# Antibody substitutions against a muconolactone isomerase domain-containing protein

The target is a muconolactone isomerase domain-containing protein from Actinomycetes: MRTMLVIHMDTQKASRMIDNNEMAQFMQSALERLRPEAAYFGPHGGARTAFVVIDLEEPSQLPSITEPFFSQLGATIEMFPVMTADDVRTGLQQLASS

The starting antibody Fv, its residues marked HC (heavy chain) or LC (light chain) and numbered sequentially along each: VH: QVQLVQSGAEVKKPGASVKVSCKASGYTFTDFPYHWVRQAPGQGLEWMGRINAYLYTTKYAPRLQDRVTMTRDTSTSTVYMELSSLRSEDTAVYYCARLLVFLDGKDYWGQGTTVTVSS VL: DVVMTQSPLSLPVTLGQPASISCKSSQSYYFELGGDLLNWFQQRPGQSPRRLIYEASKRDSGVPDRFSGSGSGTDFTLKISRVEAEDVGVYYCMQERLNTDTFGQGTRLEIK

Predicted structure:
Amino acid sequence: MRTMLVIHMDTQKASRMIDNNEMAQFMQSALERLRPEAAYFGPHGGARTAFVVIDLEEPSQLPSITEPFFSQLGATIEMFPVMTADDVRTGLQQLASS
Amino acid sequence: QVQLVQSGAEVKKPGASVKVSCKASGYTFTDFPYHWVRQAPGQGLEWMGRINAYLYTTKYAPRLQDRVTMTRDTSTSTVYMELSSLRSEDTAVYYCARLLVFLDGKDYWGQGTTVTVSS
Amino acid sequence: DVVMTQSPLSLPVTLGQPASISCKSSQSYYFELGGDLLNWFQQRPGQSPRRLIYEASKRDSGVPDRFSGSGSGTDFTLKISRVEAEDVGVYYCMQERLNTDTFGQGTRLEIK
């Protein structure tokens, strides 16, 4: 299932990783492990934020996906399903035929 | 030093299955995806699939998806590729590889495993 | 399915001269963090493949600077500025995508 992760980083922990030149390696390693469909970075809600789109195949994947962000970045993570434009078109076609 | 060591050569009959192993050493096994690539005699490289050992997820080439299974064993740092319903055209050298996308680093390939399918 | 088309398929070159290999994909693919995710591999006779270039233009560790990659979208090029005897082999492009990866057919480089 295509799933959006909104990863809000703790300001002090993220600043420490940046000051120690660790942030780039951390994020590149996370992307290597997750192999997401898309990833965007920018400030949101007053925090450094990553927007990461993954294919969540099983709920049992969640500890592996989320723990590095919780433990290293003190992150708060929101998760919700998302659609492509094609997914929306297919869903609307199905709805109209009911 | 990073190494990918594959199991030995195999001779199989049509309709059988083969399971090739690829043991990783010299780094954290679960942090990286592994690819399986094969090469028939005198032919080019064919991507068969990859396994994400961290998430335990797989992506397969569409032509092979009904016959290929990739698995891993974290306790032995080993990935496996199993190909079923073997045909003569499956005769090839089978490679495992670690190919990084987001991190800087050198690729690593196994030595190759020759699989011969003959009647 | 994505098709990667290489040209030429056979490339005889004089020692010390430049070589150029083209790779065209049937569909563009761009990933914000990894760019085009296009790789170039070298396979010397009797050896496993070795990656030369990743992200279309970045040389892998230990790759000589006579190798360079360029291109974007659907059109990519591998160049060797001065061919050496050790460069004999087959060269493959490969693009990594979300669900599948695809190799080109290969280009055989030979010294004439």
């Amino acid at each position: 299932m295509r799933t959006m992760l909104v990863i809000h980083m703790d300001t002090q922990k993220a600043s420490r990783m940046i000051d120690n030149n660790e942030m780039a390696q951390f994020m590149q390693s996370a992307l290597e492990r997750l192999r997401p469909e898309a990833a965007y970075f920018g400030p949101h809600g007053g925090a450094r934020t990553a927007f990461v789109v993954i294919d969540l195949e099983e709920p049992s994947q969640l500890p592996s996906i989320t723990e590095p962000f919780f433990s290293q970045l003190g992150a708060t993570i929101e998760m919700f399903p998302v659609m492509t434009a094609d997914d929306v078109r297919t869903g609307l076609q199905q709805l109209a035929s009911s | 030093q990073v190494q990918l060591v594959q199991s030995g050569a195999e001779v199989k009959k049509p309709g059988a299955s083969v399971k090739v192993s690829c043991k990783a050493s010299g780094y954290t096994f679960t942090d990286f995806p592994y690819h399986w690539v094969r090469q028939a005699p005198g032919q080019g490289l064919e991507w068969m699939g990859r396994i994400n050992a961290y998430l335990y997820t797989t992506k397969y080439a569409p032509r092979l998806q009904d016959r290929v299974t990739m698995t891993r064993d974290t306790s032995t740092s080993t990935v496996y590729m199993e190909l079923s319903s073997l045909r003569s055209e499956d005769t090839a050298v089978y490679y495992c590889a670690r190919l990084l996308v987001f991190l800087d680093g050198k690729d690593y390939w196994g030595q190759g495993t020759t699989v011969t399918v003959s009647s | 399915d994505v098709v990667m088309t290489q040209s030429p398929l056979s490339l005889p070159v004089t020692l010390g001269q430049p070589a150029s290999i083209s790779c065209k994909s049937s569909q563009s693919y761009y990933f914000e963090l990894g760019g085009d995710l296009l790789n170039w591999f070298q396979q010397r006779p009797g050896q496993s493949p070795r990656r030369l270039i990743y992200e279309a233009s970045k040389r892998d560790s230990g790759v000589p600077d006579r190798f360079s990659g360029s291109g974007s979208g659907t059109d990519f090029t591998l160049k060797i500025s001065r061919v050496e005897a050790e460069d004999v082999g087959v060269y493959y492009c490969m693009q990594e995508r979300l669900n599948t990866d695809t190799f080109g057919q290969g280009t055989r480089l030979e010294i004439k």

All structures, and all verdicts on whether binding rises, falls or holds, are computed rather than measured.

## Around the target's Arg35 loop

What happens with HC Pro33 to Tyr, HC Thr57 to Ser and HC Leu100 to Gly, whose original residues rest against target Arg35, Glu57 and Glu32, respectively?

Prediction: This candidate is predicted to strengthen binding and becomes the incumbent. HC Tyr33 stays against Arg35, HC Ser57 hydrogen-bonds to Glu57, and HC Gly100 only grazes the target. Elsewhere, LC Leu33 gains a backbone hydrogen bond with target Glu37, and HC Arg50 no longer sits close to Arg35. Added bonds and less charge repulsion may help, but no single substitution can be credited.

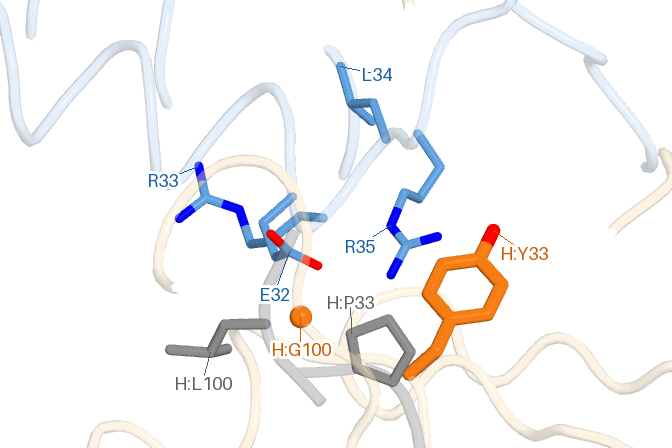
HC Pro33 to Tyr and HC Leu100 to Gly, old side chains gray and new orange, with target Glu32 through Arg35 in blue. Dashes in these pictures mark polar contacts in a single prediction; a bond that most other predictions lack is treated as absent in the text.

HC Tyr33 touches target Arg35, while HC Phe102 in CDR-H3 covers Leu31, Glu32 and Arg35. How do HC Tyr33 to Asn and HC Phe102 to Met fare?

Prediction: The pair is predicted to weaken binding greatly. HC Met102 reaches target Gln28, but neither it nor HC Val101 lies against Arg35. Removing two rings may leave that arginine poorly supported.

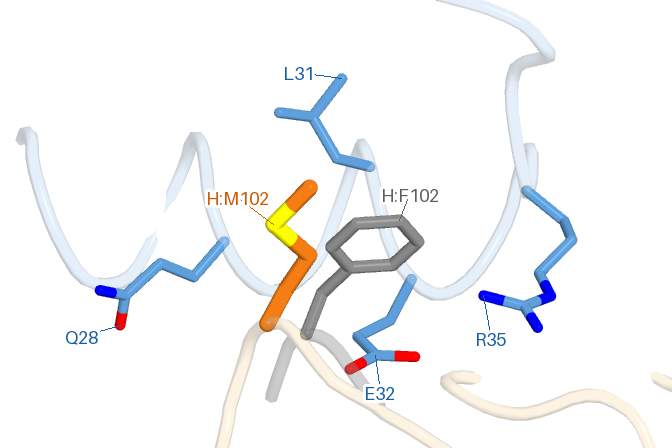
HC Phe102 to Met, with target Gln28, Leu31, Glu32 and Arg35.

## The acidic residues Glu32, Asp55 and Glu57

What about HC Phe32 to Ile, HC Ser57 to Asp and LC Leu98 to Lys, at positions contacting target Glu32, Glu57 and Asp55, respectively?

Prediction: Binding is predicted to weaken sharply, and the candidate cannot be placed reliably on the target. Repulsion between HC Asp57 and target Glu57 is one possible cause.

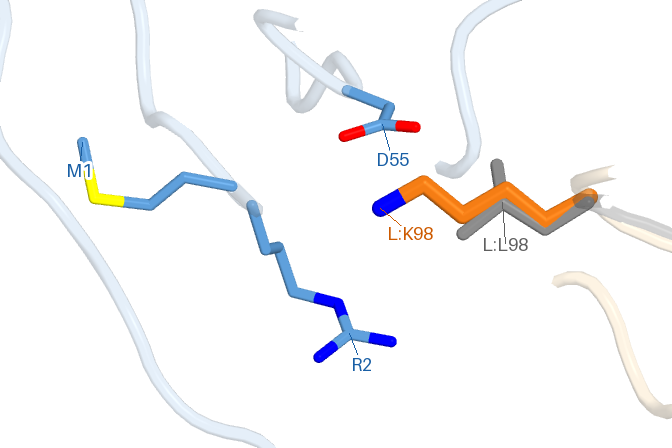
LC Leu98 to Lys, overlaid on the incumbent's pose near target Met1, Arg2 and Asp55.

HC Ser57 hydrogen-bonds to target Glu57, and HC Val101 touches Arg35 while its backbone bonds to Glu32. What follows from HC Ser57 to His and HC Val101 to Tyr?

Prediction: They are predicted to weaken binding substantially. Both positions keep their partners, but HC Phe102 loses target Arg35, perhaps displaced by its bulkier neighbor.

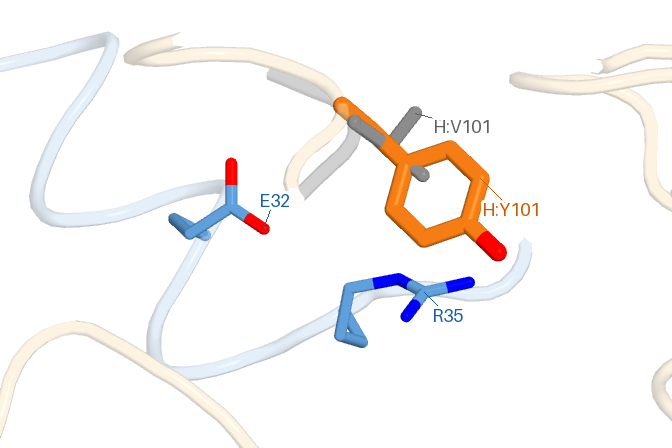
HC Val101 to Tyr, beside target Glu32 and Arg35.

## The helix leading into Arg35

HC Tyr33 meets target Arg35, HC Phe102 spans Leu31, Glu32 and Arg35, and LC Leu98 meets Asp55. What do HC Tyr33 to Asp, HC Phe102 to Met and LC Leu98 to Ile do?

Prediction: Together they are predicted to weaken binding greatly. No dependable structure emerges, so lost aromatic packing is only a guess at the cause.

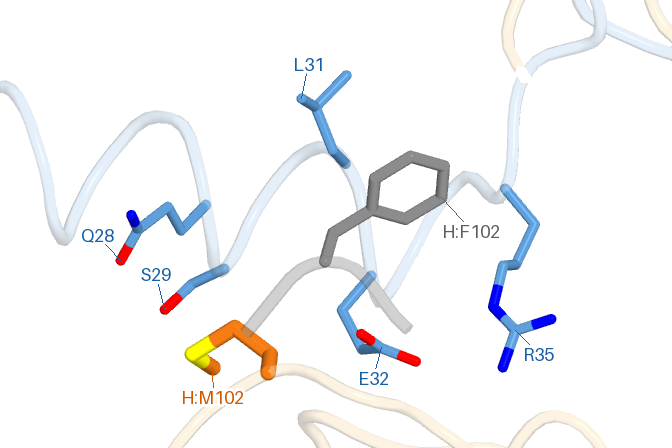
HC Phe102 to Met, overlaid on the incumbent's pose near target Gln28, Leu31, Glu32 and Arg35.

HC Tyr54 in CDR-H2 lies against target Arg33 and Ser64, and the backbone of HC Leu99 bonds to Arg35. How about HC Tyr54 to His with HC Leu99 to Arg?

Prediction: Much weaker binding is predicted, with the arrangement of the complex uncertain. The added positive charge may be unwelcome near target Arg35.

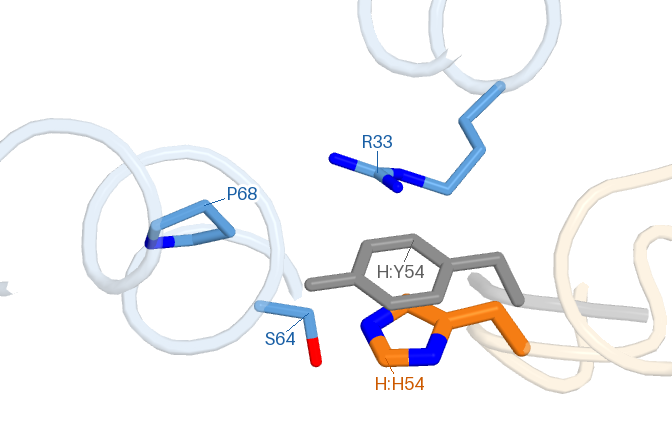
HC Tyr54 to His, overlaid on the incumbent's pose near target Arg33, Ser64 and Pro68.

What if HC Tyr33 to Pro, against target Arg35, accompanies LC Leu98 to Lys in CDR-L3, against target Asp55?

Prediction: The combination is predicted to strengthen binding and becomes the incumbent. The restored proline still touches Arg35, LC Lys98 adds a salt bridge to Asp55, and HC Leu55 regains target Leu34. Charge pairing plausibly helps, although the lysine is not tested alone.

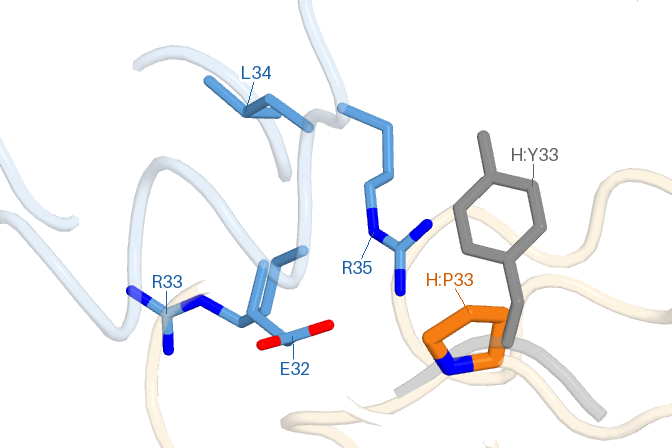
HC Tyr33 to Pro, with target Glu32 through Arg35.

## Arg33 and its surroundings

HC Asp31 forms a salt bridge with target Arg33, HC Leu55 contacts Leu34 and Ile65, and LC Glu32 touches Ala38 and bonds backbone to backbone with Glu37. What comes of HC Asp31 to Gln, HC Leu55 to Val and LC Glu32 to Met?

Prediction: This set is predicted to weaken binding severely and gives no trustworthy placement. Neutralizing the aspartate and shortening the leucine could both contribute.

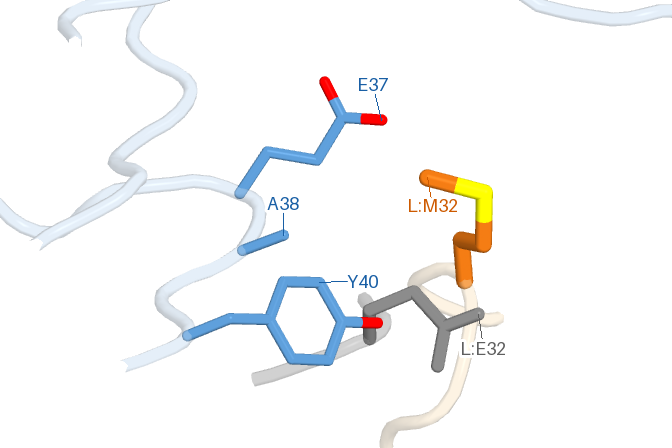
LC Glu32 to Met, overlaid on the incumbent's pose near target Glu37, Ala38 and Tyr40.

HC Pro33 touches target Arg35, HC Lys59 forms a salt bridge with Glu57, and HC Asp104 just brushes Glu32. How do HC Pro33 to Trp, HC Lys59 to Asn and HC Asp104 to His compare with the incumbent?

Prediction: They are predicted to weaken binding greatly. HC Trp33 retains Arg35, but the other two make no lasting contact, and HC Arg50 again approaches Arg35. The lost salt bridge and renewed repulsion are plausible costs.

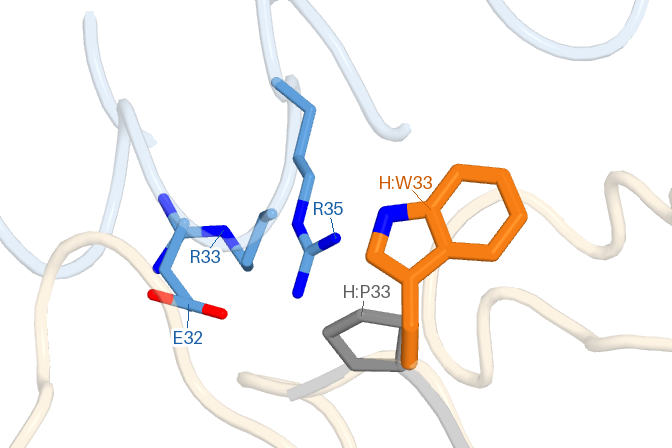
HC Pro33 to Trp, beside target Glu32, Arg33 and Arg35.

What is the effect of HC Tyr54 to His, against target Arg33 and Ser64, together with LC Phe31 to Thr, against target Glu37?

Prediction: Binding is predicted to stay about level, so the incumbent remains. Both positions keep their contacts, including the hydrogen bond to the Ser64 backbone, while HC Leu55 loses target Leu34. The substitutions may be neutral or may offset each other.

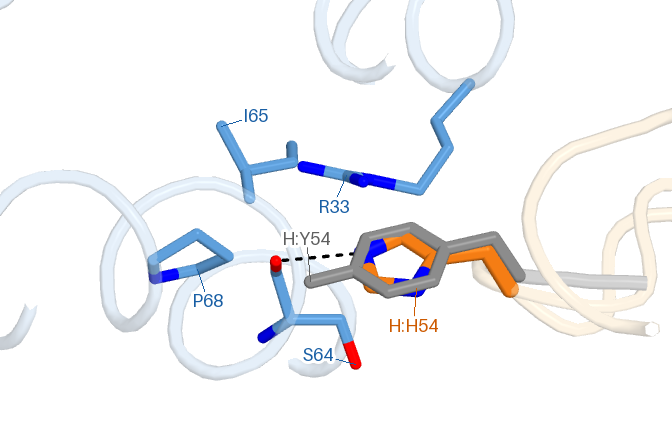
HC Tyr54 to His, with target Arg33, Ser64, Ile65 and Pro68.

## The helix face around Glu32

HC Asp31 pairs with target Arg33, HC Phe32 rests on Glu32, and HC Leu99 bonds to Arg35 through its backbone. What results from HC Asp31 to Leu, HC Phe32 to Ser and HC Leu99 to Arg?

Prediction: Binding is predicted to weaken sharply, and the new contacts cannot be read reliably. Giving up a salt bridge and a ring while adding positive charge near Arg35 may be responsible.

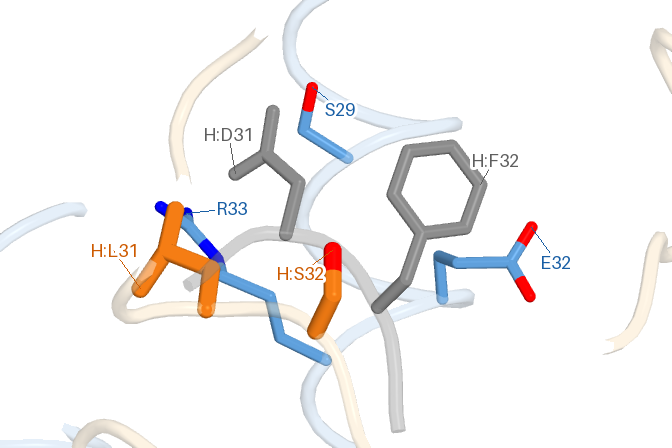
HC Asp31 to Leu and HC Phe32 to Ser, overlaid on the incumbent's pose near target Ser29, Glu32 and Arg33.

HC Leu103 sits against target Gln28, Ser29 and Glu32, with a backbone hydrogen bond to Glu32. What does HC Leu103 to Phe do alone?

Prediction: It is predicted to weaken binding greatly. The ring contacts target Met27 and Gln28, the bond to Glu32 disappears, and HC Val101 loses Arg35. Despite new hydrogen bonds elsewhere, the larger side chain seems to unseat CDR-H3.

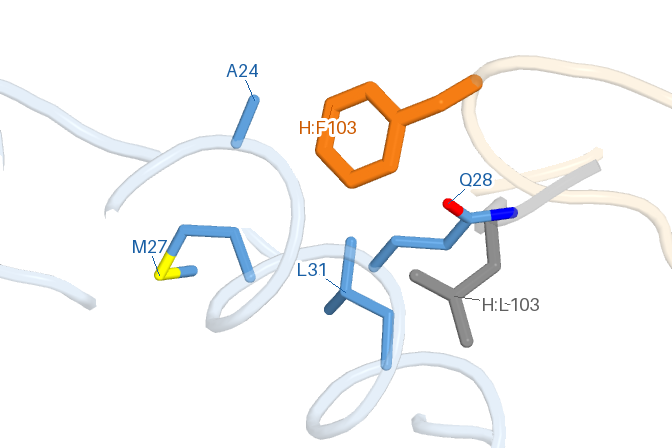
HC Leu103 to Phe near target Ala24, Met27, Gln28 and Leu31, with the incumbent overlaid on the candidate's pose.

## The strand facing CDR-L1

LC Phe31 leans on target Glu37. How does LC Phe31 to Thr fare by itself?

Prediction: This substitution is predicted to strengthen binding and joins the incumbent. The contacts are unchanged and do not explain the gain, though a small polar residue may suit the acidic neighbor. The result suggests that HC His54 cancelled this benefit earlier.

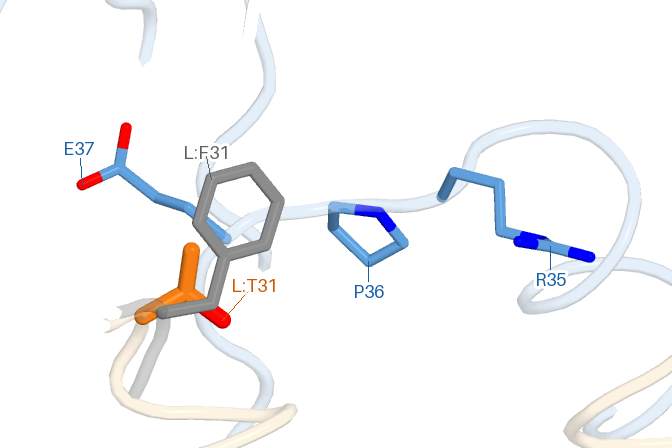
LC Phe31 to Thr, beside target Arg35, Pro36 and Glu37.

LC Leu33 contacts target Pro36, Ala38 and Ala39 and shares a backbone hydrogen bond with Glu37. What about LC Leu33 to His?

Prediction: The candidate is predicted to weaken binding. Histidine keeps Ala38 and the Glu37 bond and adds a hydrogen bond to the Pro36 backbone, but gives up packing against Pro36 and Ala39. This nonpolar patch apparently prefers leucine.

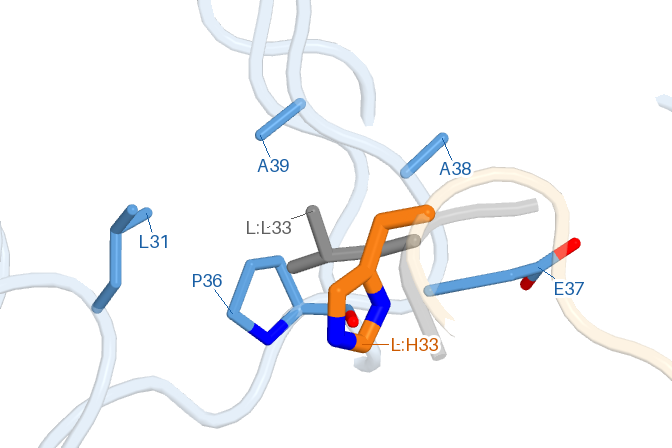
LC Leu33 to His, with target Leu31 and Pro36 through Ala39.

HC Tyr54 hydrogen-bonds to the backbone of target Ser64, HC Gly100 skims Glu32 and Arg35, and LC Thr31 touches Glu37. What happens with HC Tyr54 to Phe, HC Gly100 to Ala and LC Thr31 to Tyr?

Prediction: The trio is predicted to weaken binding severely. HC Phe54, lacking the hydroxyl, loses the Ser64 bond, HC Ala100 still makes little contact, and LC Tyr31 shifts to target Pro36. LC Glu32 also loses target Glu37 and Ala38. The missing bond and disturbed strand contacts may share the blame.

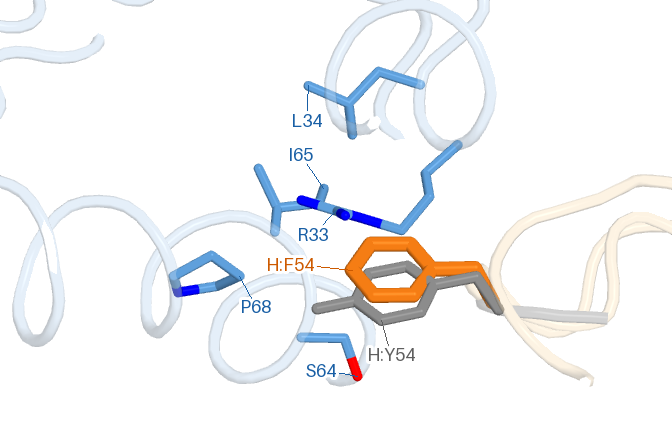
HC Tyr54 to Phe, with target Arg33, Leu34, Ser64 and Ile65.

## The whole interface

The best design carries HC Thr57 to Ser, HC Leu100 to Gly, LC Phe31 to Thr and LC Leu98 to Lys. Its interface is modelled with confidence, and it is predicted to bind far more strongly than the start.

Final sequence: VH: QVQLVQSGAEVKKPGASVKVSCKASGYTFTDFPYHWVRQAPGQGLEWMGRINAYLYSTKYAPRLQDRVTMTRDTSTSTVYMELSSLRSEDTAVYYCARLGVFLDGKDYWGQGTTVTVSS VL: DVVMTQSPLSLPVTLGQPASISCKSSQSYYTELGGDLLNWFQQRPGQSPRRLIYEASKRDSGVPDRFSGSGSGTDFTLKISRVEAEDVGVYYCMQERKNTDTFGQGTRLEIK

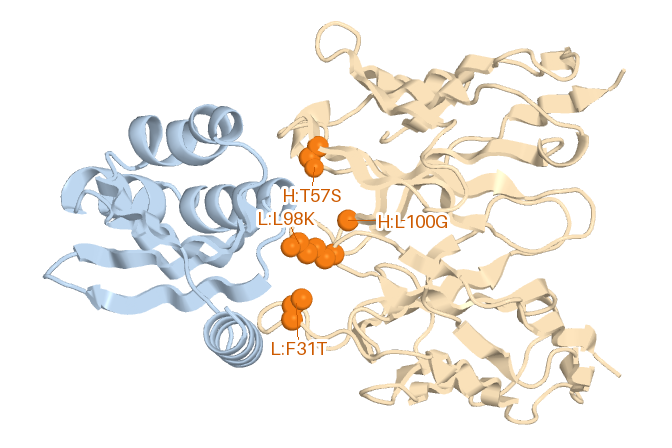
The final complex, target pale blue and binder pale orange, with side chains that differ from the start as orange spheres.

The predictions favor a CDR-H3 whose backbone bonds to target Glu32 and Arg35, with HC Val101, Phe102 and Leu103 supplying closely fitted hydrophobic side chains beside a small HC Gly100. Around it, they favor complementary charges: HC Asp31 for target Arg33, HC Lys59 for target Glu57 and LC Lys98 for target Asp55. HC Tyr54 and HC Ser57 add hydrogen bonds, though most of these preferences rest on combined substitutions.

Single substitutions give the clearest guidance. The predictions favor a small polar threonine at LC 31 and leucines at LC 33 and HC 103, and disfavor histidine on the strand's nonpolar patch or phenylalanine at HC 103. More tentatively, they advise against breaking salt bridges or adding positive charge near target Arg35.